The target is a Fur family transcriptional regulator (ferric uptake regulator) from Acidimicrobiales, possibly just one domain of it: MTTVRRRHAGDLVDPAAVVARLREEGHTVGRTRTAILEAVRAKQRAFTAEELVESLDGVHEATVYRTLALLEEIGVVRHIHLSHGPAIYERTAVSGELRHLVCETCGRHIAVPRRVFDAARRTLERDYDFVLDGSHFAIVGRCRTCVAAEGTSQEGS

The starting design is a 91-residue minibinder: SEKERKKEYNREVSYIFYLILKDLYRGKRETSNPKAKRIYDEALRVVSRAVDDYVAAARRMPLEELERYWRREYRKLMRALERYIRRARRQ

A model of the two together, with the target as the first chain:
């Protein structure tokens, strides 16, 4: 019998359950970690560590990243891989509903509903025998503003 | 400004810590050997102390001093982690 280990920390709808699990696993959860968990719970879309730091009083970015590494290990958040720009995270409970676009020029990040890609998903399944997961998927491109600026840019006076 | 450059430096260092922690967590998860798991736990504690030490240093040092501090401590940390990882892999 093959046992598949499921990484499941539950939704952060109840931070107390996450805290209890972390303490059960031997992790210290004081006021700072609790504040980080609450800030993560409030995120309805992808976020950066910098965004968390800006929403928290007196919490150093290294402490935020240490907590994010732990939350990722226990499955509460997911790291979204981008080829450029800051590391992006989202709560595991919402990660399947959105897809992410990033502008390689200005770093603008756009979250769109997964249905935007439905036609491409169907083509991949039909013609390439590939089931697009999409939950770790970020598309790198350029926003219209940056494309327009490239085509009409002038050297500074 | 120096304040903005220091903020960016702290972000870069913090991300380095993040990558190190992820690698150690992965190594611990991927082994079934209890002795290796304990060695990874020792390494994780060493990194956690280094994070706390860096945060304390970053709060009191100007950027130039902090950069010198981190270059030394990063080298020490990576040498220590290399030894832990070799020990864990020998199990």
């Amino acid at each position: 019998m093959t046992t598949v280990r499921r990484r499941h920390a539950g939704d952060l709808v109840d931070p107390a359950a996450v805290v209890a699990r972390l303490r059960e696993e031997g992790h210290t959860v004081g006021r700072t970690r609790t504040a980080i968990l609450e800030a993560v719970r409030a995120k309805q879309r992808a976020f950066t560590a910098e965004e968390l730091v800006e929403s928290l009083d007196g919490v150093h970015e290294a402490t935020v990243y240490r907590t994010l590494a732990l939350l990722e290990e226990i499955g509460v958040v997911r790291h979204i891989h981008l080829s450029h720009g800051p590391a992006i995270y989202e709560r595991t409970a919402v990660s399947g509903e959105l897809r992410h676009l990033v502008c390689e020029t200005c770093g603008r990040h756009i979250a769109v509903p997964r249905r935007v890609f439905d036609a491409a998903r169907r083509t991949l399944e039909r013609d390439y025998d590939f089931v697009l997961d999409g939950s770790h998927f970020a598309i790198v491109g350029r926003c219209r503003t940056c494309v327009a600026a490239e085509g009409t840019s002038q050297e500074g006076s | 400004s120096e304040k903005e450059r220091k903020k960016e430096y702290n972000r870069e260092v913090s991300y380095i810590f993040y990558l190190i922690l992820k690698d150690l967590y992965r190594g611990k998860r991927e082994t079934s050997n209890p002795k290796a798991k304990r060695i990874y736990d020792e390494a994780l504690r060493v990194v956690s102390r280094a994070v706390d030490d860096y945060v304390a240093a970053a709060r009191r040092m100007p950027l130039e001093e902090l950069e010198r501090y981190w270059r030394r401590e990063y080298r020490k940390l990576m040498r220590a982690l290399e030894r832990y990882i070799r020990r864990a892999r020998r199990q």

The site centers on a target helix carrying E61, A62, Y65, R66, A69, L70, E72 and E73. Around it lie E50 and E54 in another helix, G58 and H60 in a loop, and H79 and Y89 in strands. The binder meets this surface with its first two helices.

All structures and effects on binding described here are computer predictions rather than measurements. Each step makes replacements in the binder and is compared with the baseline, the best design so far.

## Step 1: position 18

The first replacement is Y to K at position 18, in helix 1. Y18 rests against the target's Y65, A69 and Y89 and hydrogen-bonds to E72 and Y89.

Computed binding goes down sharply, and no reliable bound arrangement emerges. Lysine could pair with E72, but its thin chain probably cannot cover the surface that the ring does.

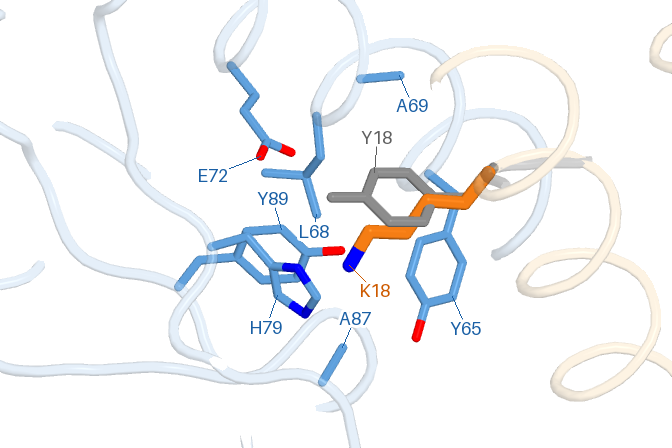
Y to K at position 18, laid onto the baseline's pose near Y65, A69, E72 and Y89, with the old side chain gray, the new one orange and target residues blue. Each close-up shows one of several predicted models, with close polar atoms joined by dashes; a bond that most other predictions lack is treated as absent in the text.

## Step 2: position 48

In helix 2, S48 has a backbone hydrogen bond with the target's R66. The replacement is S to D at position 48.

This is predicted to stabilize the complex. D48 keeps the hydrogen bond and adds a salt bridge to R66, which already pairs with the binder's D52. A second negative partner likely holds the arginine more firmly. D48 joins the baseline.

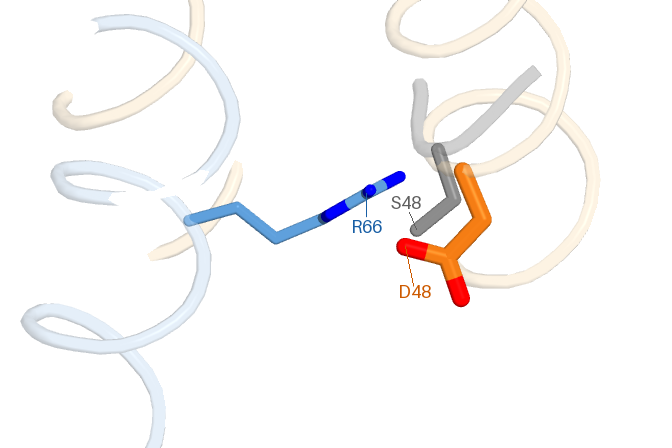
S to D at position 48, beside the target's R66.

## Step 3: position 25

Next comes Y to H at position 25, where the helix 1 tyrosine lies across the target's A69, L70 and E73.

The change is predicted to destabilize the complex severely, leaving its geometry uncertain. Histidine is smaller and more polar, so it may cover the nonpolar A69 and L70 poorly.

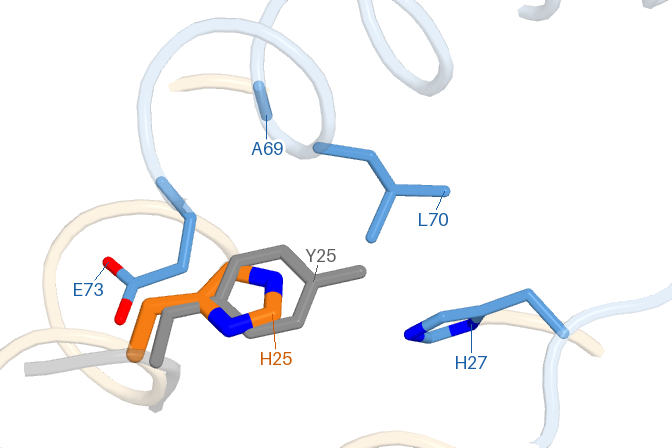
Y to H at position 25, with the target's H27, A69, L70 and E73.

## Step 4: position 14

S14, in helix 1, sits against the target's E61, A62 and Y65 and hydrogen-bonds to the backbone of A62. The replacement is S to N at position 14.

Computed binding goes far down, with no dependable placement of the binder. The helices approach closely here, and asparagine may simply be too large.

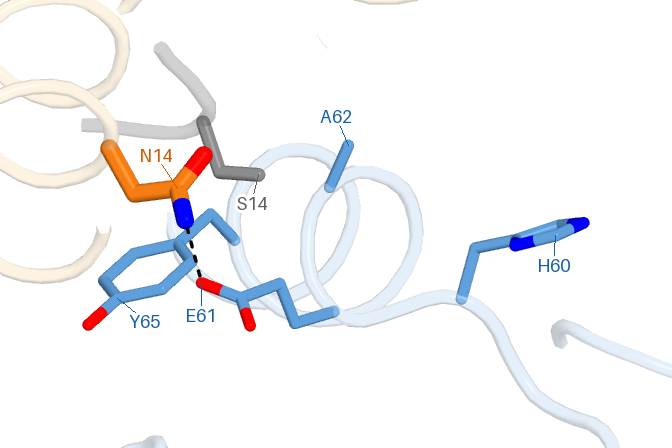
S to N at position 14, facing the target's H60, E61, A62 and Y65.

## Step 5: positions 18, 25 and 55

This step combines Y to I at position 18, Y to L at position 25 and V to N at position 55. The tyrosines cover the target's helix from Y65 to E73, while V55, in helix 2, leans on the target's H60.

Together they are predicted to destabilize the complex greatly, and no trustworthy pose remains. Losing two broad rings and a nonpolar contact is a plausible cause, though the effects cannot be separated.

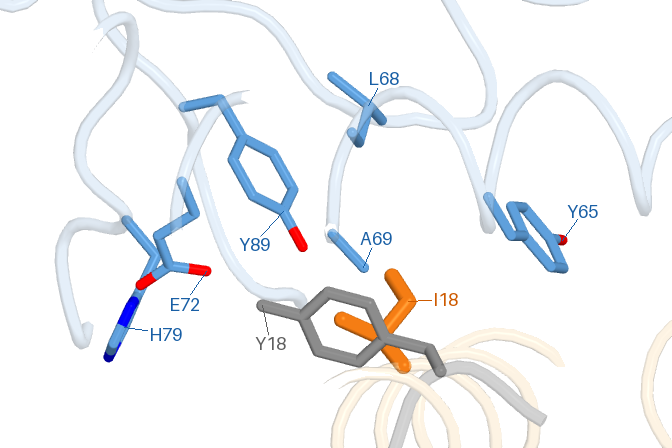
Y to I at position 18, among the target's Y65, L68, A69, E72, H79 and Y89.

## Step 6: position 14

The replacement is S to G at position 14, removing the side chain that touches the target's E61, A62 and Y65 and bonds to the A62 backbone.

Computed binding goes up. G14 only grazes A62 and Y65, but the target's H60 gains a hydrogen bond from the binder's N10 and a contact with its A58. Although glycine usually costs helix stability, it may let the binder settle closer, a reading that also fits the asparagine result. G14 is carried forward.

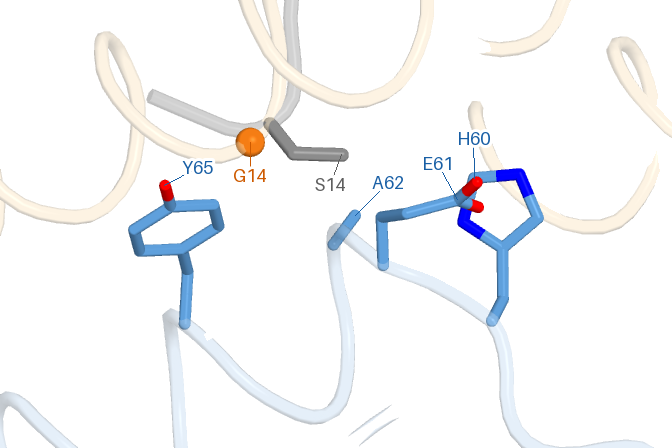
S to G at position 14, opposite the target's H60, E61, A62 and Y65.

## Step 7: position 7

In the current baseline, K7 of helix 1 just brushes the target's E61. The replacement is K to R at position 7.

Computed binding is essentially unchanged. Arginine keeps the charge and makes the same faint contact, so the baseline retains K7.

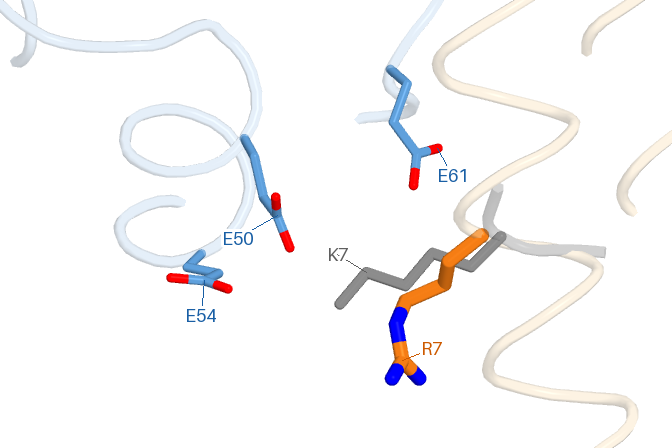
K to R at position 7, near the target's E50, E54 and E61.

## Step 8: position 53

Here the replacement is D to N at position 53, a helix 2 residue with no lasting contact with the target.

The predicted stability of the complex holds about level. N53 does not engage the target either, which likely explains why the lost charge matters little. D53 stays.

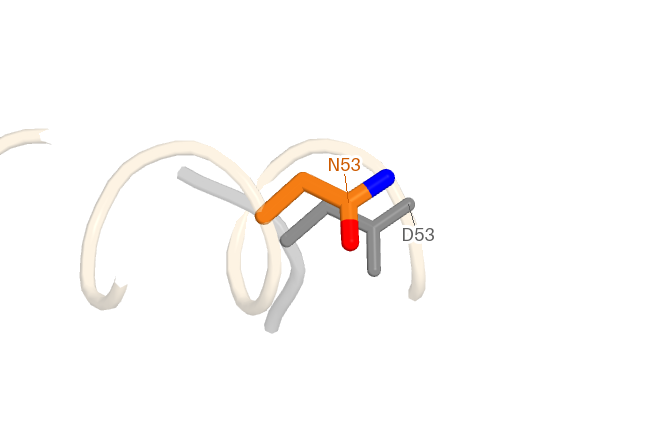
D to N at position 53, with no target residue near enough to draw.

## Step 9: position 48

D to R at position 48 reverses the charge of a residue that holds the target's R66 through a salt bridge and a backbone hydrogen bond.

Down goes computed binding, by a wide margin, and the binder has no convincing placement. An attraction to R66 has presumably become a repulsion.

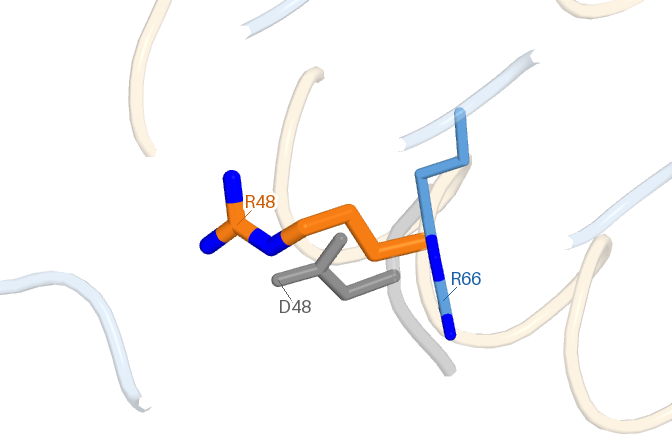
D to R at position 48, next to the target's R66.

## Step 10: positions 10, 55 and 58

The replacements are N to D at position 10, V to H at position 55 and A to Y at position 58. All three original residues touch the target's H60, with N10 hydrogen-bonding to it and also contacting E61.

The set is predicted to destabilize the complex heavily, and the pose becomes unreliable. Two new rings may crowd H60, and D10 may repel E61, but neither explanation is tested alone.

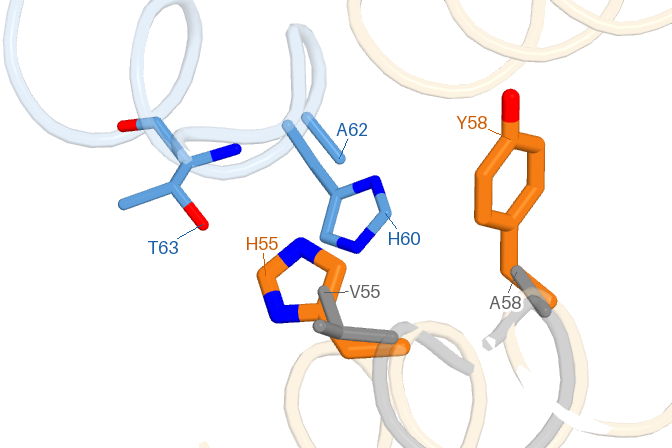
V to H at position 55 and A to Y at position 58, around the target's H60, A62 and T63.

## Step 11: positions 7, 48 and 52

This variant has K to R at position 7, D to E at position 48 and D to V at position 52. K7 skims the target's E61, and both aspartates form salt bridges with its R66.

Computed binding goes down steeply, without a credible bound structure. Since R7 alone made little difference, suspicion falls on the R66 partners: valine has no charge, and glutamate may reach too far.

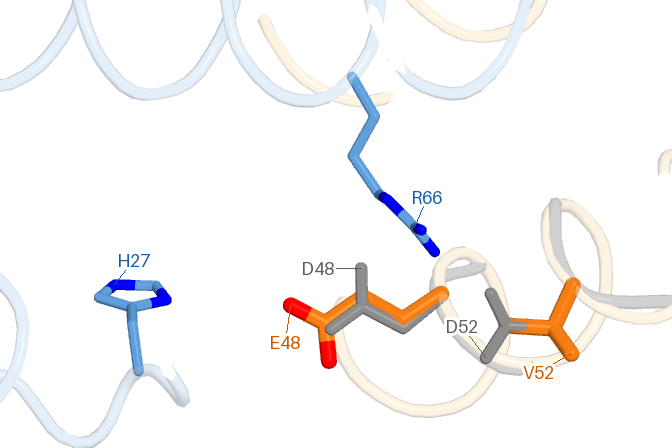
D to E at position 48 and D to V at position 52, laid onto the baseline's pose near the target's H27 and R66.

## Step 12: positions 11, 52 and 59

The step makes R to Q at position 11, D to R at position 52 and R to Y at position 59. R11 forms a salt bridge with the target's E50, D52 forms one with R66, and R59 hydrogen-bonds to the backbone of G58.

The combination is predicted to destabilize the complex strongly. Q11 touches E50 without the salt bridge, Y59 rests on H60, and the binder's K7 gains a salt bridge to E54. R52 puts positive charge close to R66, a likely but unproven source of the loss.

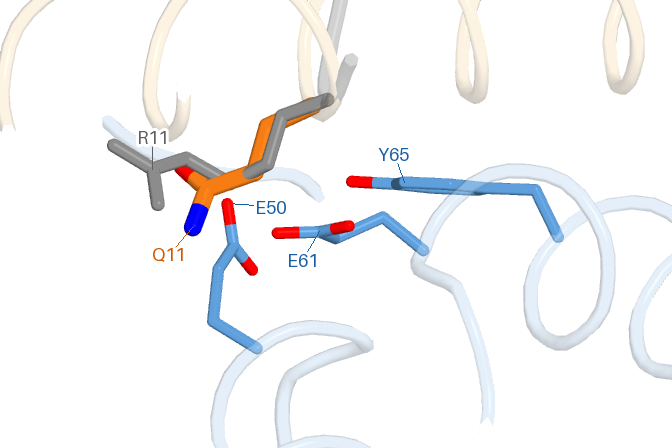
R to Q at position 11, with the target's E50, E61 and Y65.

## Step 13: position 59

Now R to Y at position 59 is made alone, replacing the helix 2 residue that bonds to the target's G58 backbone.

Computed binding stays about where it was. Y59 lies against H60, perhaps offsetting the lost hydrogen bond. This points to position 11 or 52 for the loss in step 12. The baseline keeps R59.

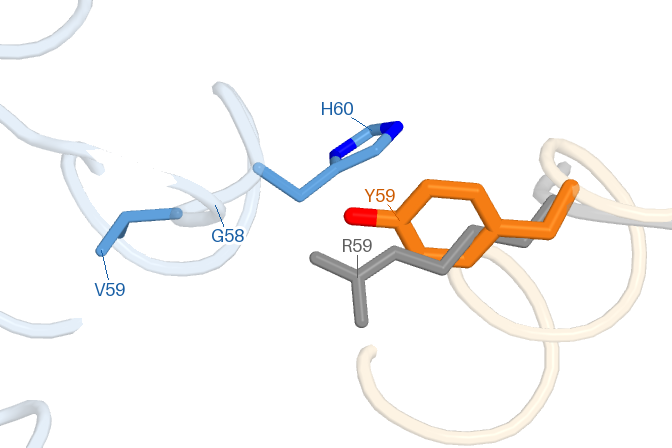
R to Y at position 59, by the target's G58, V59 and H60.

## Step 14: positions 11, 42 and 58

The replacements are R to L at position 11, E to Q at position 42 and A to S at position 58. R11 pairs with the target's E50, E42 has no regular target contact, and A58 touches the target's H60.

Together they are predicted to stabilize the complex. L11 nestles against E50 and E61, S58 hydrogen-bonds to H60, and Q42 remains out of contact. The binder's K7 now forms salt bridges with E50 and E54, apparently taking over from R11. No single replacement can be credited, and all three enter the baseline.

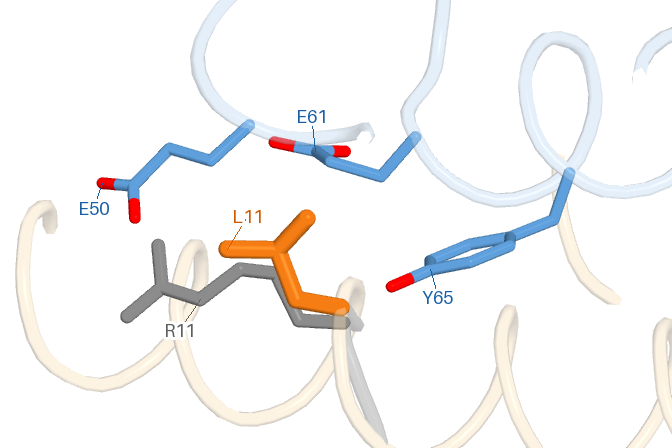
R to L at position 11, beside the target's E50, E61 and Y65.

## Step 15: positions 11, 21 and 48

This step brings L to M at position 11, L to F at position 21 and D to T at position 48. L11 contacts the target's E50 and E61, L21 contacts R66 and A69, and D48 grips R66.

Computed binding goes down a long way. M11 additionally reaches A49 and Y65, and F21 keeps the leucine's partners, but T48 hardly meets R66. The binder also loses its links from K7 to E50 and from R59 to G58. The missing salt bridges probably outweigh the wider packing, though each replacement's share is unknown.

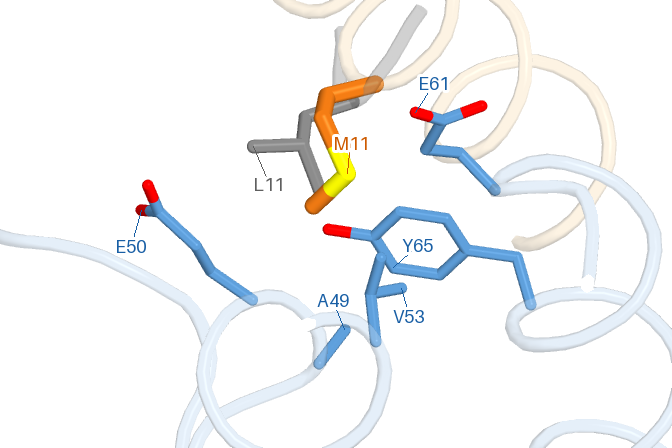
L to M at position 11, among the target's A49, E50, V53, E61 and Y65.

## What the target wants

The best design comes from step 14. It carries L11, G14, Q42, D48 and S58, and is predicted to bind far better than the start, with a confidently modelled interface.

Its sequence is: SEKERKKEYNLEVGYIFYLILKDLYRGKRETSNPKAKRIYDQALRVVDRAVDDYVAASRRMPLEELERYWRREYRKLMRALERYIRRARRQ

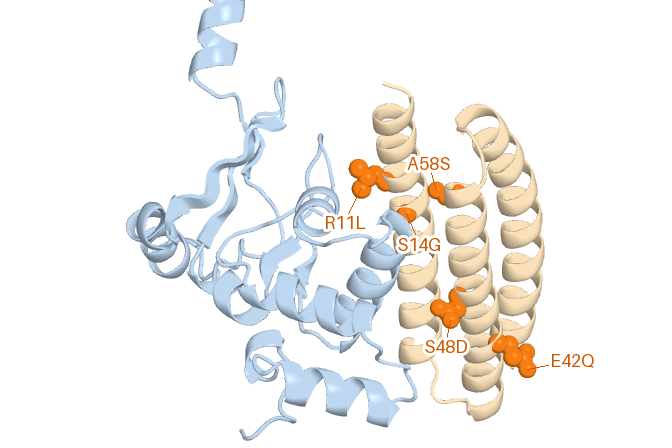
The final complex, with the target pale blue, the binder pale orange and side chains that differ from the start as orange spheres.

The predictions favor broad aromatic rings at binder positions 18 and 25, covering the target's Y65, A69, L70 and Y89, with L21 between them. Position 14 does best with glycine, the smallest residue tried.

They also favor complementary charges. Aspartates at 48 and 52 flank the target's R66, while the binder's K7 meets E50 and E54, K22 meets E72, and R29 meets E73. Position 11 can be nonpolar, at least when K7 pairs with E50. Around the target's H60, the preferred design uses compact hydrogen-bonding residues at 10 and 58, with packing from Y54 and V55. Positions 53 and 59 tolerate the replacements tried.

The predictions argue against positive charge near R66, added bulk at 14 and giving up either ring at 18 or 25. More tentatively, they discourage crowding H60 with rings at both 55 and 58.